# Editing a minibinder against a SiaC family protein

The binder covered a mostly helical surface on a SiaC family regulatory phosphoprotein domain-containing protein from Bacteroidota. Nonpolar side chains lay there between an acidic stretch and a lysine-bearing loop.

Target sequence: MEPLIIEATPKTPKVVFDPNENLYEISGRSLPENVVKTYDPVIKWIERNLAKAKGEIKFNFRMDYLNSASAKMISLILTKLEELYASGIKVNVNWFYNTDDDDIQSEGEIYQMLKKVPIKLVGVDDEEGEDDVL

Starting binder, 92 residues: SSEEMEMLEEVVEKLISAVDEGDSDAVEEIFEELRELIERIADRIGPRKAKLARALADYFQFEYEDMREEGKSKEAKKKLLEKMLEAFKKVL

Backbone model:
Amino acid sequence: MEPLIIEATPKTPKVVFDPNENLYEISGRSLPENVVKTYDPVIKWIERNLAKAKGEIKFNFRMDYLNSASAKMISLILTKLEELYASGIKVNVNWFYNTDDDDIQSEGEIYQMLKKVPIKLVGVDDEEGEDDVL
Amino acid sequence: SSEEMEMLEEVVEKLISAVDEGDSDAVEEIFEELRELIERIADRIGPRKAKLARALADYFQFEYEDMREEGKSKEAKKKLLEKMLEAFKKVL
């Protein structure tokens, strides 16, 4: 499988799907002007490749911000992961959230409640403690 | 609590009835009624439960509109709204 690597922009997330590590991550801010253009290559890659994964799929979301159009696409991605999980593939999702970000936390909580794929909520504090200036 | 859950249940039952009648304008109005109710009970249920209830209402309205645009059956739409009621029961 060829990896998928998409660099972040101020309005679109970083995507790193690495089949060699069996690790798949979407991170950063998502408020694209054209949500279909942003997410179409991500969804197509998942559709073409993840059914062929060997071993457990670890899928990470590390979102700093999601607009409502992006949340729709994340929900669609999670539905694709549900389908893989229902087919017998081991899929585990980690939803990372800054502990002072109630919006991202709540988004993960409703997905954990509503999606039929295992979703673990992981609260983190130290991203802001690294003294990075944006 | 039980009282706030009964109020939510009554509004969700109105949504299910409006779907059964094919009344799209009523469904939109009742989703707004649901949001207004959540704000009225927010202090009683607390800020965390209110945030989750708002998120649930948004999630299920989006799913409902997607089903409507795809031409899904009334039964599929009603089943979705029943899942919304179950989700509210878990939050409250």

The binder's third helix lay across target Ile110, Tyr111 and Leu114, and its fourth reached target Met113. All structures and binding changes described here were computed, not measured. Each round edited the current lead, the best binder so far, beginning with this one.

## Round 1: phenylalanine 60 to tryptophan

Binder Phe60, in the third helix, rested against target Leu114. Against the current lead, tryptophan likely lost heavily on binding. No reliable bound arrangement emerged, perhaps because the larger ring could not fit.

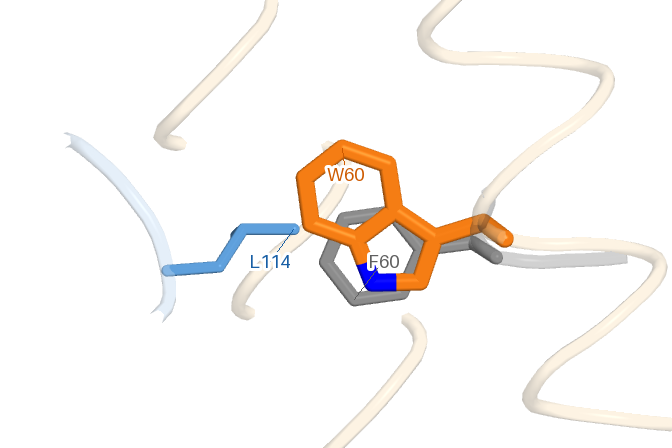
Phenylalanine 60 to tryptophan beside target Leu114, with the old side chain gray, the new one orange and target residues blue. Only one of the repeated predictions is pictured each time, with dashes for its possible hydrogen bonds; the text counts only contacts that most of the models share.

## Round 2: phenylalanine 60 to threonine, lysine 83 to arginine

Binder Phe60 touched target Leu114, while Lys83, in the fourth helix, had no stable partner. The variant showed improved predicted binding and became the current lead. Thr60 only grazed Leu114, and Arg83 lay against target Lys116 despite their like charges. Binder Leu56 shifted from target Ile110 to Leu114, and binder Tyr59 gained a hydrogen bond to target Glu107. The helix may have settled differently, but neither edit could be credited alone.

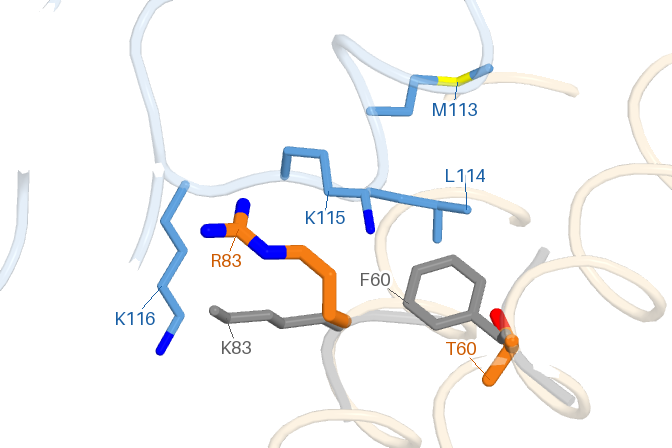
Phenylalanine 60 to threonine and lysine 83 to arginine near target Leu114 and Lys116, with the old binder laid onto the new pose.

## Round 3: leucine 56 to histidine

Binder Leu56, in the third helix, contacted target Leu114. The mutant was expected to bind far less avidly than the current lead. His56 reached target Ile110, Met113 and Leu114, but its polar ring probably suited these oily neighbors poorly.

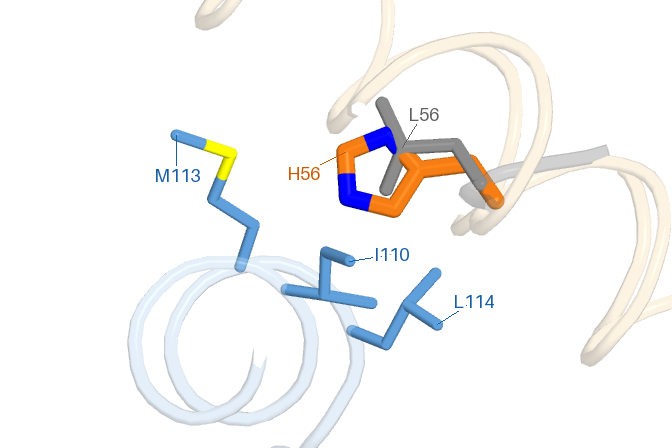
Leucine 56 to histidine among target Ile110, Met113 and Leu114.

## Round 4: glutamate 70 to aspartate

Binder Glu70, in the third helix, formed a salt bridge with target Lys80. Aspartate likely tied on binding and was not kept. The shorter side chain lost the bridge, which apparently contributed little.

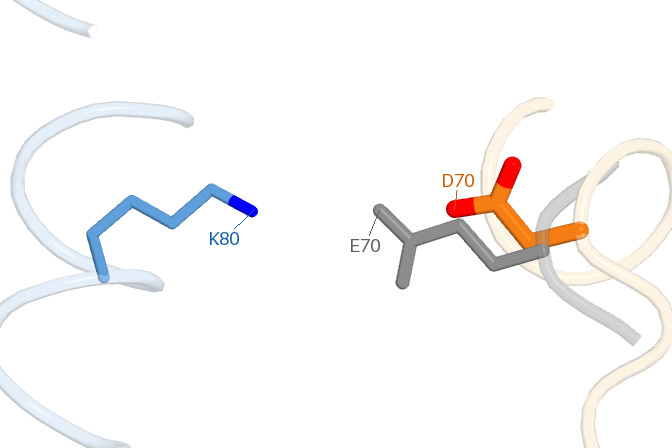
Glutamate 70 to aspartate near target Lys80.

## Round 5: lysine 51 to leucine, leucine 52 to asparagine

In the third helix, binder Lys51 paired with target Asp103, and binder Leu52 touched target Ser106 and Ile110. The variant showed reduced predicted binding. Leu51 found no partner, Asn52 retained only Ile110, and binder Arg48 lost its salt bridge to target Glu109. Lost charge pairing, poorer packing or both may have been responsible.

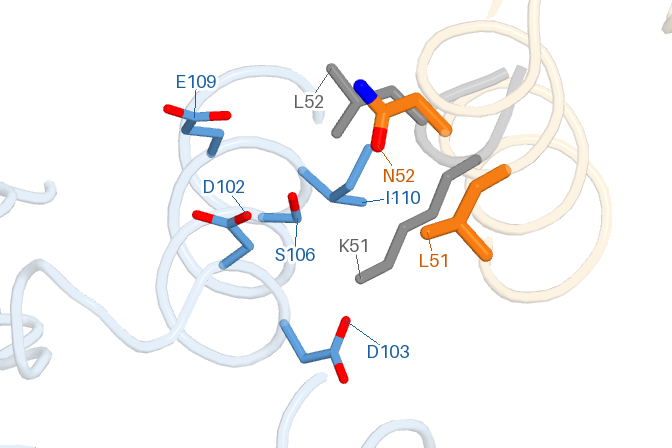
Lysine 51 to leucine and leucine 52 to asparagine near target Asp103, Ser106, Glu109 and Ile110.

## Round 6: alanine 55 to glycine

The methyl group of binder Ala55, in the third helix, pressed on target Ile110. The mutant was expected to bind far more avidly and became the current lead. Gly55 hardly met Ile110, but binder Leu56 gained target Met113, and binder Arg83 hydrogen-bonded to the backbone of target Leu114. Glycine usually destabilizes helices, yet here it probably allowed a closer approach.

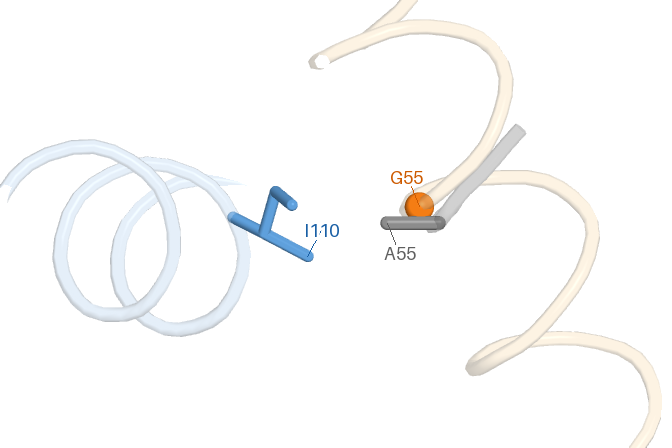
Alanine 55 to glycine opposite target Ile110.

## Round 7: phenylalanine 62 to valine

Binder Phe62, in the third helix, lay against target Lys72 and Leu76. Against the current lead, valine likely lost on binding. It kept only Lys72, suggesting that the ring's reach mattered.

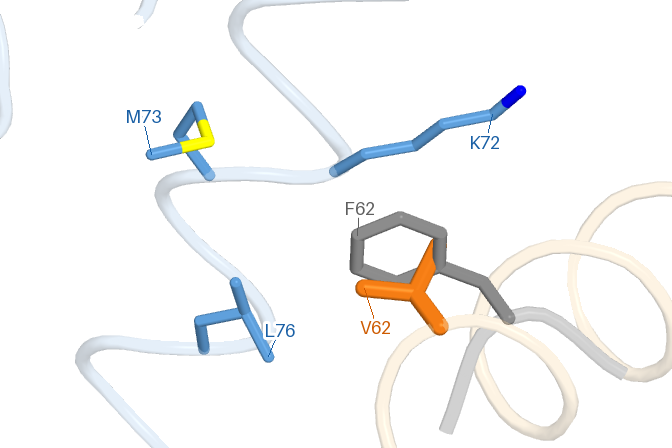
Phenylalanine 62 to valine beside target Lys72 and Leu76.

## Round 8: arginine 48 to isoleucine, arginine 83 to glutamate

Binder Arg48, in the third helix, formed salt bridges with target Asp102 and Glu109. Binder Arg83 engaged target Glu82, Lys116 and the Leu114 backbone. The variant showed greatly reduced predicted binding. Ile48 had no partner, while Glu83 still touched Lys116 but lost the hydrogen bond and faced the like-charged Glu82. Either loss of positive charge could have contributed.

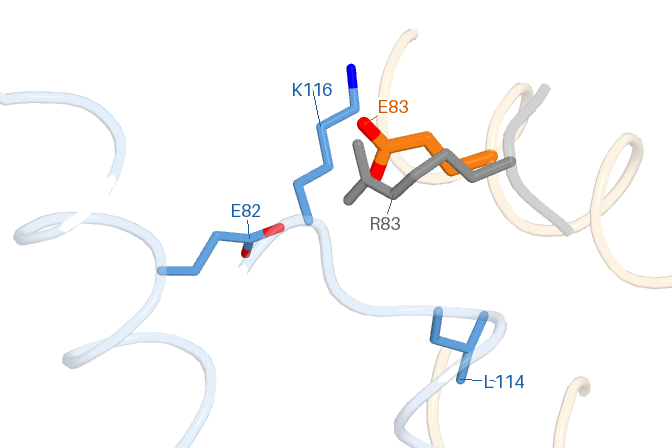
Arginine 83 to glutamate near target Glu82, Leu114 and Lys116.

## Round 9: tyrosine 59 to lysine

Binder Tyr59, in the third helix, touched target Ala71, Ile110 and Tyr111 and hydrogen-bonded to target Glu107. The mutant was expected to bind about as well as the current lead, which stayed. Lys59 formed a salt bridge with Glu107 and still lay along Ile110 and Tyr111, so the aromatic ring seemed dispensable.

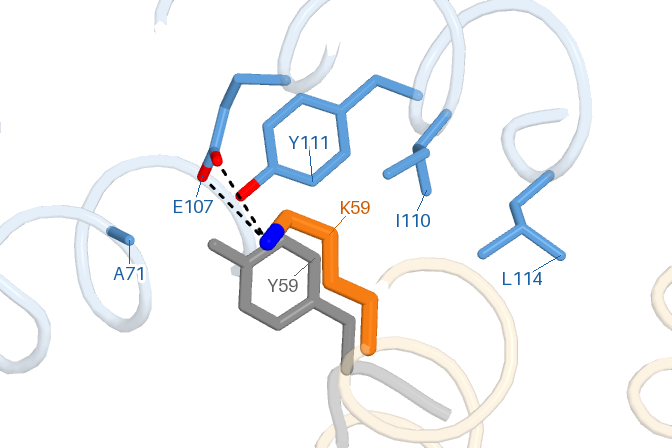
Tyrosine 59 to lysine near target Ala71, Glu107, Ile110 and Tyr111.

## Round 10: glycine 55 to valine

Binder Gly55 just brushed target Ile110. Valine likely lost by a wide margin on binding. It packed against Ile110, but binder Lys51, Leu52 and Leu56 lost target Asp102, Ser106 and Met113, respectively. Although contacts formed elsewhere, the branched side chain probably wedged the helix out of position.

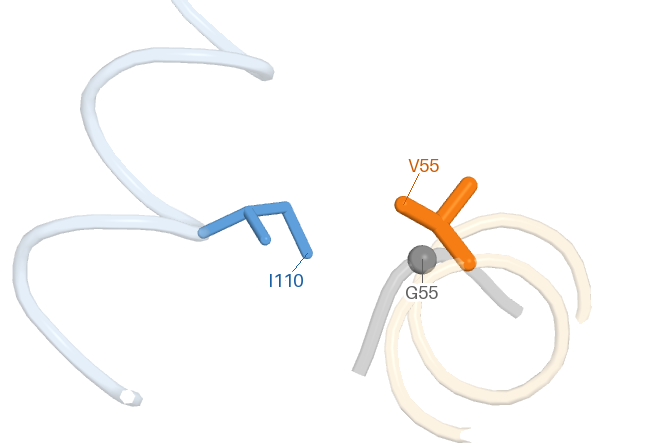
Glycine 55 to valine opposite target Ile110.

## Round 11: arginine 83 to aspartate

Binder Arg83 paired with target Glu82, hydrogen-bonded to the target's Leu114 backbone and lay against its Lys116. The variant showed reduced predicted binding. Asp83 made a salt bridge with Lys116, which apparently could not replace the interactions of arginine's long, hydrogen-donating side chain.

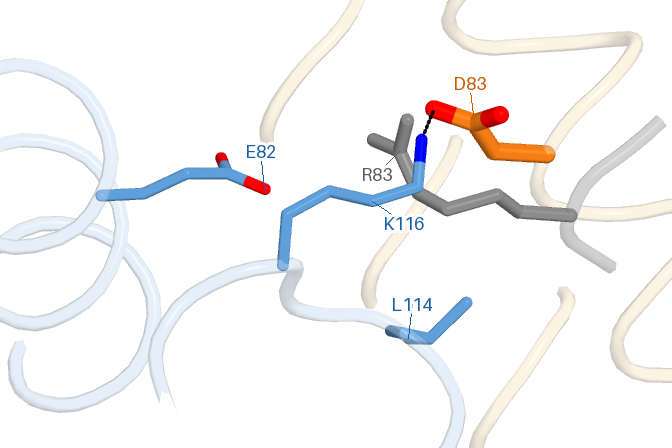
Arginine 83 to aspartate near target Glu82, Leu114 and Lys116.

## Round 12: threonine 60 to methionine

Binder Thr60 made only glancing contact with target Leu114. The mutant was expected to bind much less avidly. Met60 packed against Leu114, while binder Leu56 lost target Met113. As with tryptophan, bulk here probably disturbed the surrounding fit.

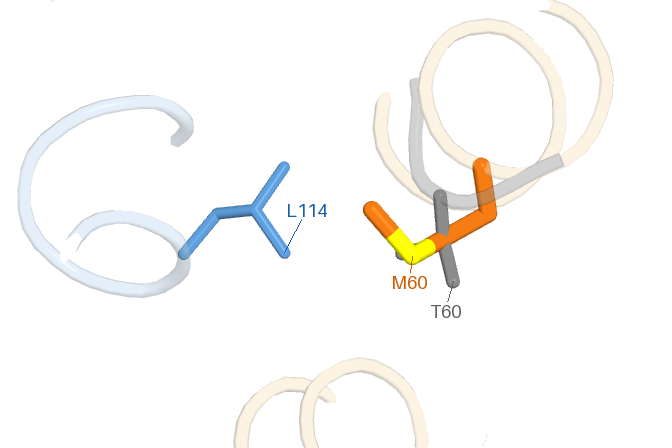
Threonine 60 to methionine beside target Leu114.

## Round 13: leucine 37 to alanine, lysine 90 to arginine

Binder Leu37, in the second helix, had no lasting target contact, and Lys90, in the fourth, rested on target Met113. Together the edits likely tied on binding, and neither was kept. Ala37 remained uninvolved, and Arg90 preserved the Met113 contact, presumably through its similar hydrocarbon stem.

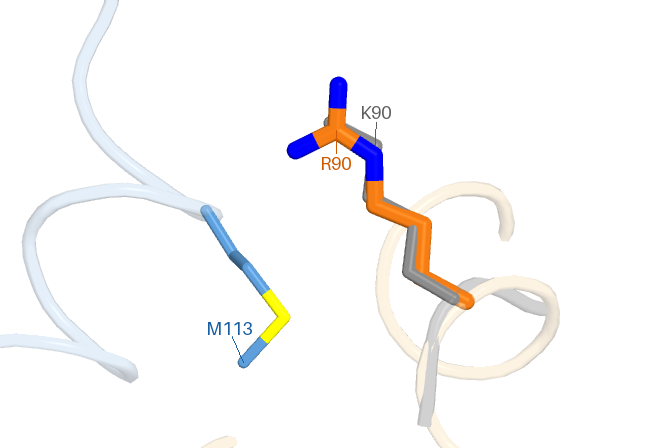
Lysine 90 to arginine beside target Met113.

## Round 14: glutamate 63 to isoleucine

Binder Glu63, in the third helix, paired with target Lys115 but sat near target Glu82. The variant showed essentially unchanged predicted binding and was set aside. Ile63 only skimmed target Ser75, Leu114 and Lys115. Losing an attraction and a repulsion together may have canceled out.

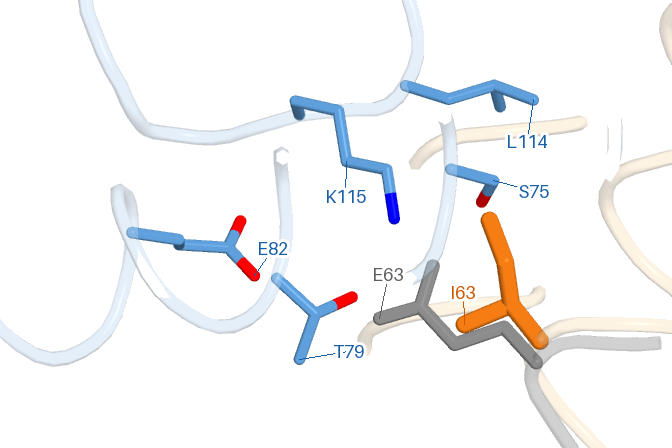
Glutamate 63 to isoleucine near target Ser75, Glu82, Leu114 and Lys115.

## Round 15: lysine 51 to glutamine, phenylalanine 62 to alanine

Binder Lys51 bridged to target Asp102 and Asp103 and touched Ser106, while binder Phe62 covered target Lys72 and Leu76. The mutant was expected to bind far less avidly. Gln51 kept Ser106 but offered only a hydrogen bond to Asp103, and Ala62 lost contact altogether. Both edits plausibly hurt, though their shares were unresolved.

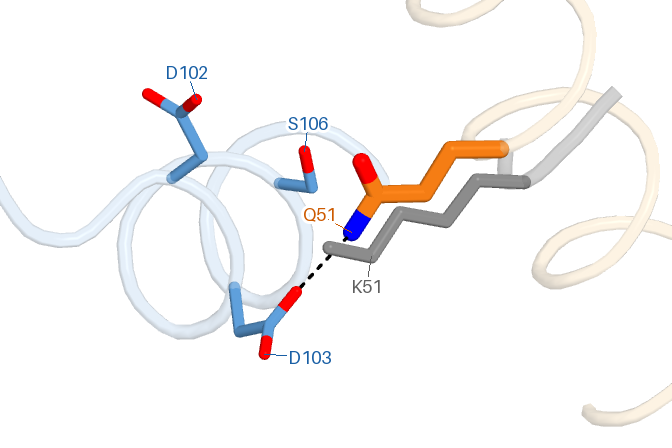
Lysine 51 to glutamine near target Asp102, Asp103 and Ser106.

## Round 16: tyrosine 59 to valine, glutamate 86 to asparagine

Binder Tyr59 contacted target Ala71, Glu107, Ile110 and Tyr111, whereas Glu86, in the fourth helix, had no steady partner. The pair likely won on binding and was carried into the current lead. Val59 gave up the Glu107 hydrogen bond and nestled against target Ile110, Tyr111 and Leu114, while Asn86 also lacked a partner. Compact nonpolar packing may have helped, but removing the negative charge could also have mattered.

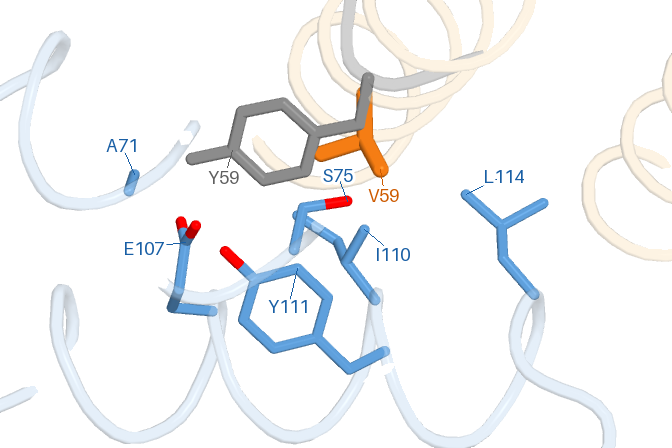
Tyrosine 59 to valine near target Glu107, Ile110, Tyr111 and Leu114.

## Round 17: leucine 56 to alanine, alanine 87 to phenylalanine

Binder Leu56 now spanned target Ile110, Met113 and Leu114, and binder Ala87, in the fourth helix, touched Met113. The variant showed reduced predicted binding. Ala56 scarcely reached the patch, while Phe87 took up leucine's former partners. The ring may have been an imperfect substitute, although neither edit was tested alone.

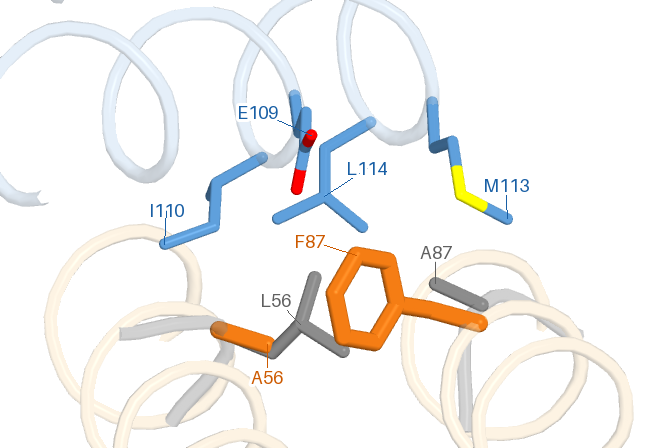
Leucine 56 to alanine and alanine 87 to phenylalanine near target Ile110, Met113 and Leu114.

## Round 18: leucine 56 to proline

Binder Leu56 again started against target Ile110, Met113 and Leu114. The mutant was expected to bind far less avidly than the current lead. Pro56 missed Met113, and binder Val59 lost target Ile110 and Tyr111. Proline cannot donate a backbone hydrogen bond and probably distorted the helix.

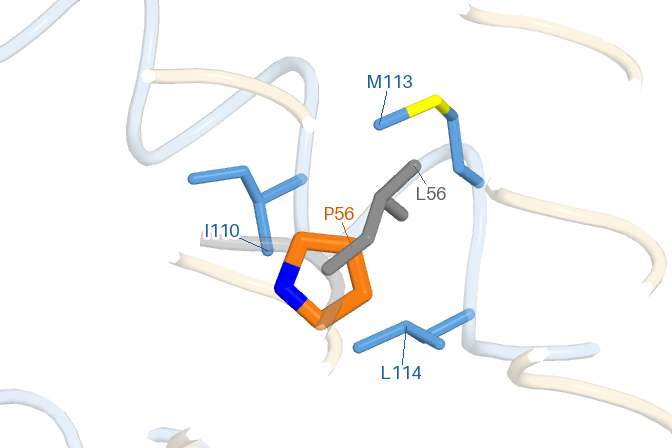
Leucine 56 to proline among target Ile110, Met113 and Leu114.

## Round 19: glycine 55 to tyrosine

Binder Gly55 lay in faint contact with target Ile110. Against the current lead, tyrosine likely lost heavily on binding. Tyr55 hydrogen-bonded to target Asp103 and touched Ser106, Glu107 and Ile110, but binder Leu56 lost target Met113. The added contacts apparently could not compensate for crowding.

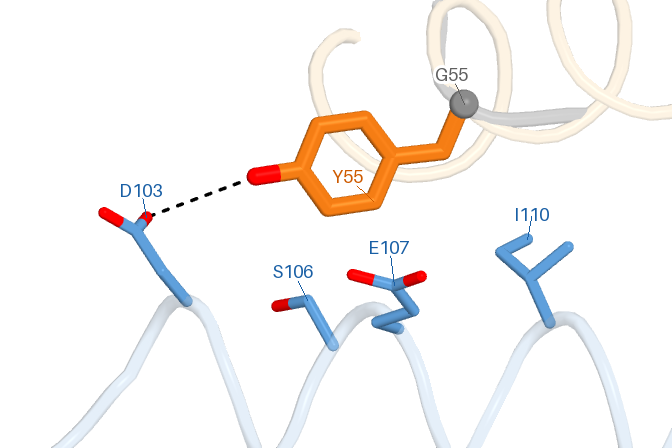
Glycine 55 to tyrosine near target Asp103, Ser106, Glu107 and Ile110.

## The final design and the target's preferences

The best design came from round 16 and carried Gly55, Val59, Thr60, Arg83 and Asn86. Its interface was modeled with confidence, and its predicted binding far exceeded that of the starting binder.

Final sequence: SSEEMEMLEEVVEKLISAVDEGDSDAVEEIFEELRELIERIADRIGPRKAKLARGLADVTQFEYEDMREEGKSKEAKKKLLERMLNAFKKVL

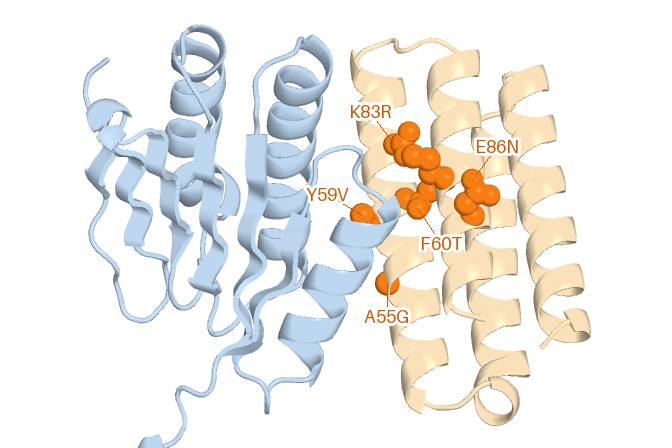
The whole final complex, with the target pale blue, the binder pale orange and side chains that differ from the start as orange spheres.

The predictions favored a close nonpolar fit over target Ile110, Tyr111, Met113 and Leu114. Binder Leu56 was central, flanked by Leu52 and Val59, while Ala87, Lys90 and Val91 covered Met113. That fit appeared to need glycine at binder position 55 and a small residue such as threonine at 60.

Around this core, the predictions favored a large ring at binder position 62, against target Lys72, and arginine at 83, reaching the target's Leu114 backbone. Positive charges at binder positions 48 and 51 complemented target Asp102, Asp103 and Glu109, though the evidence came from paired edits. The salt bridges at binder positions 63 and 70 seemed expendable.

The edits to avoid, by these predictions, were bulk at binder position 55 or 60, a polar ring or proline at 56, a smaller side chain at 62 and an acid at 83.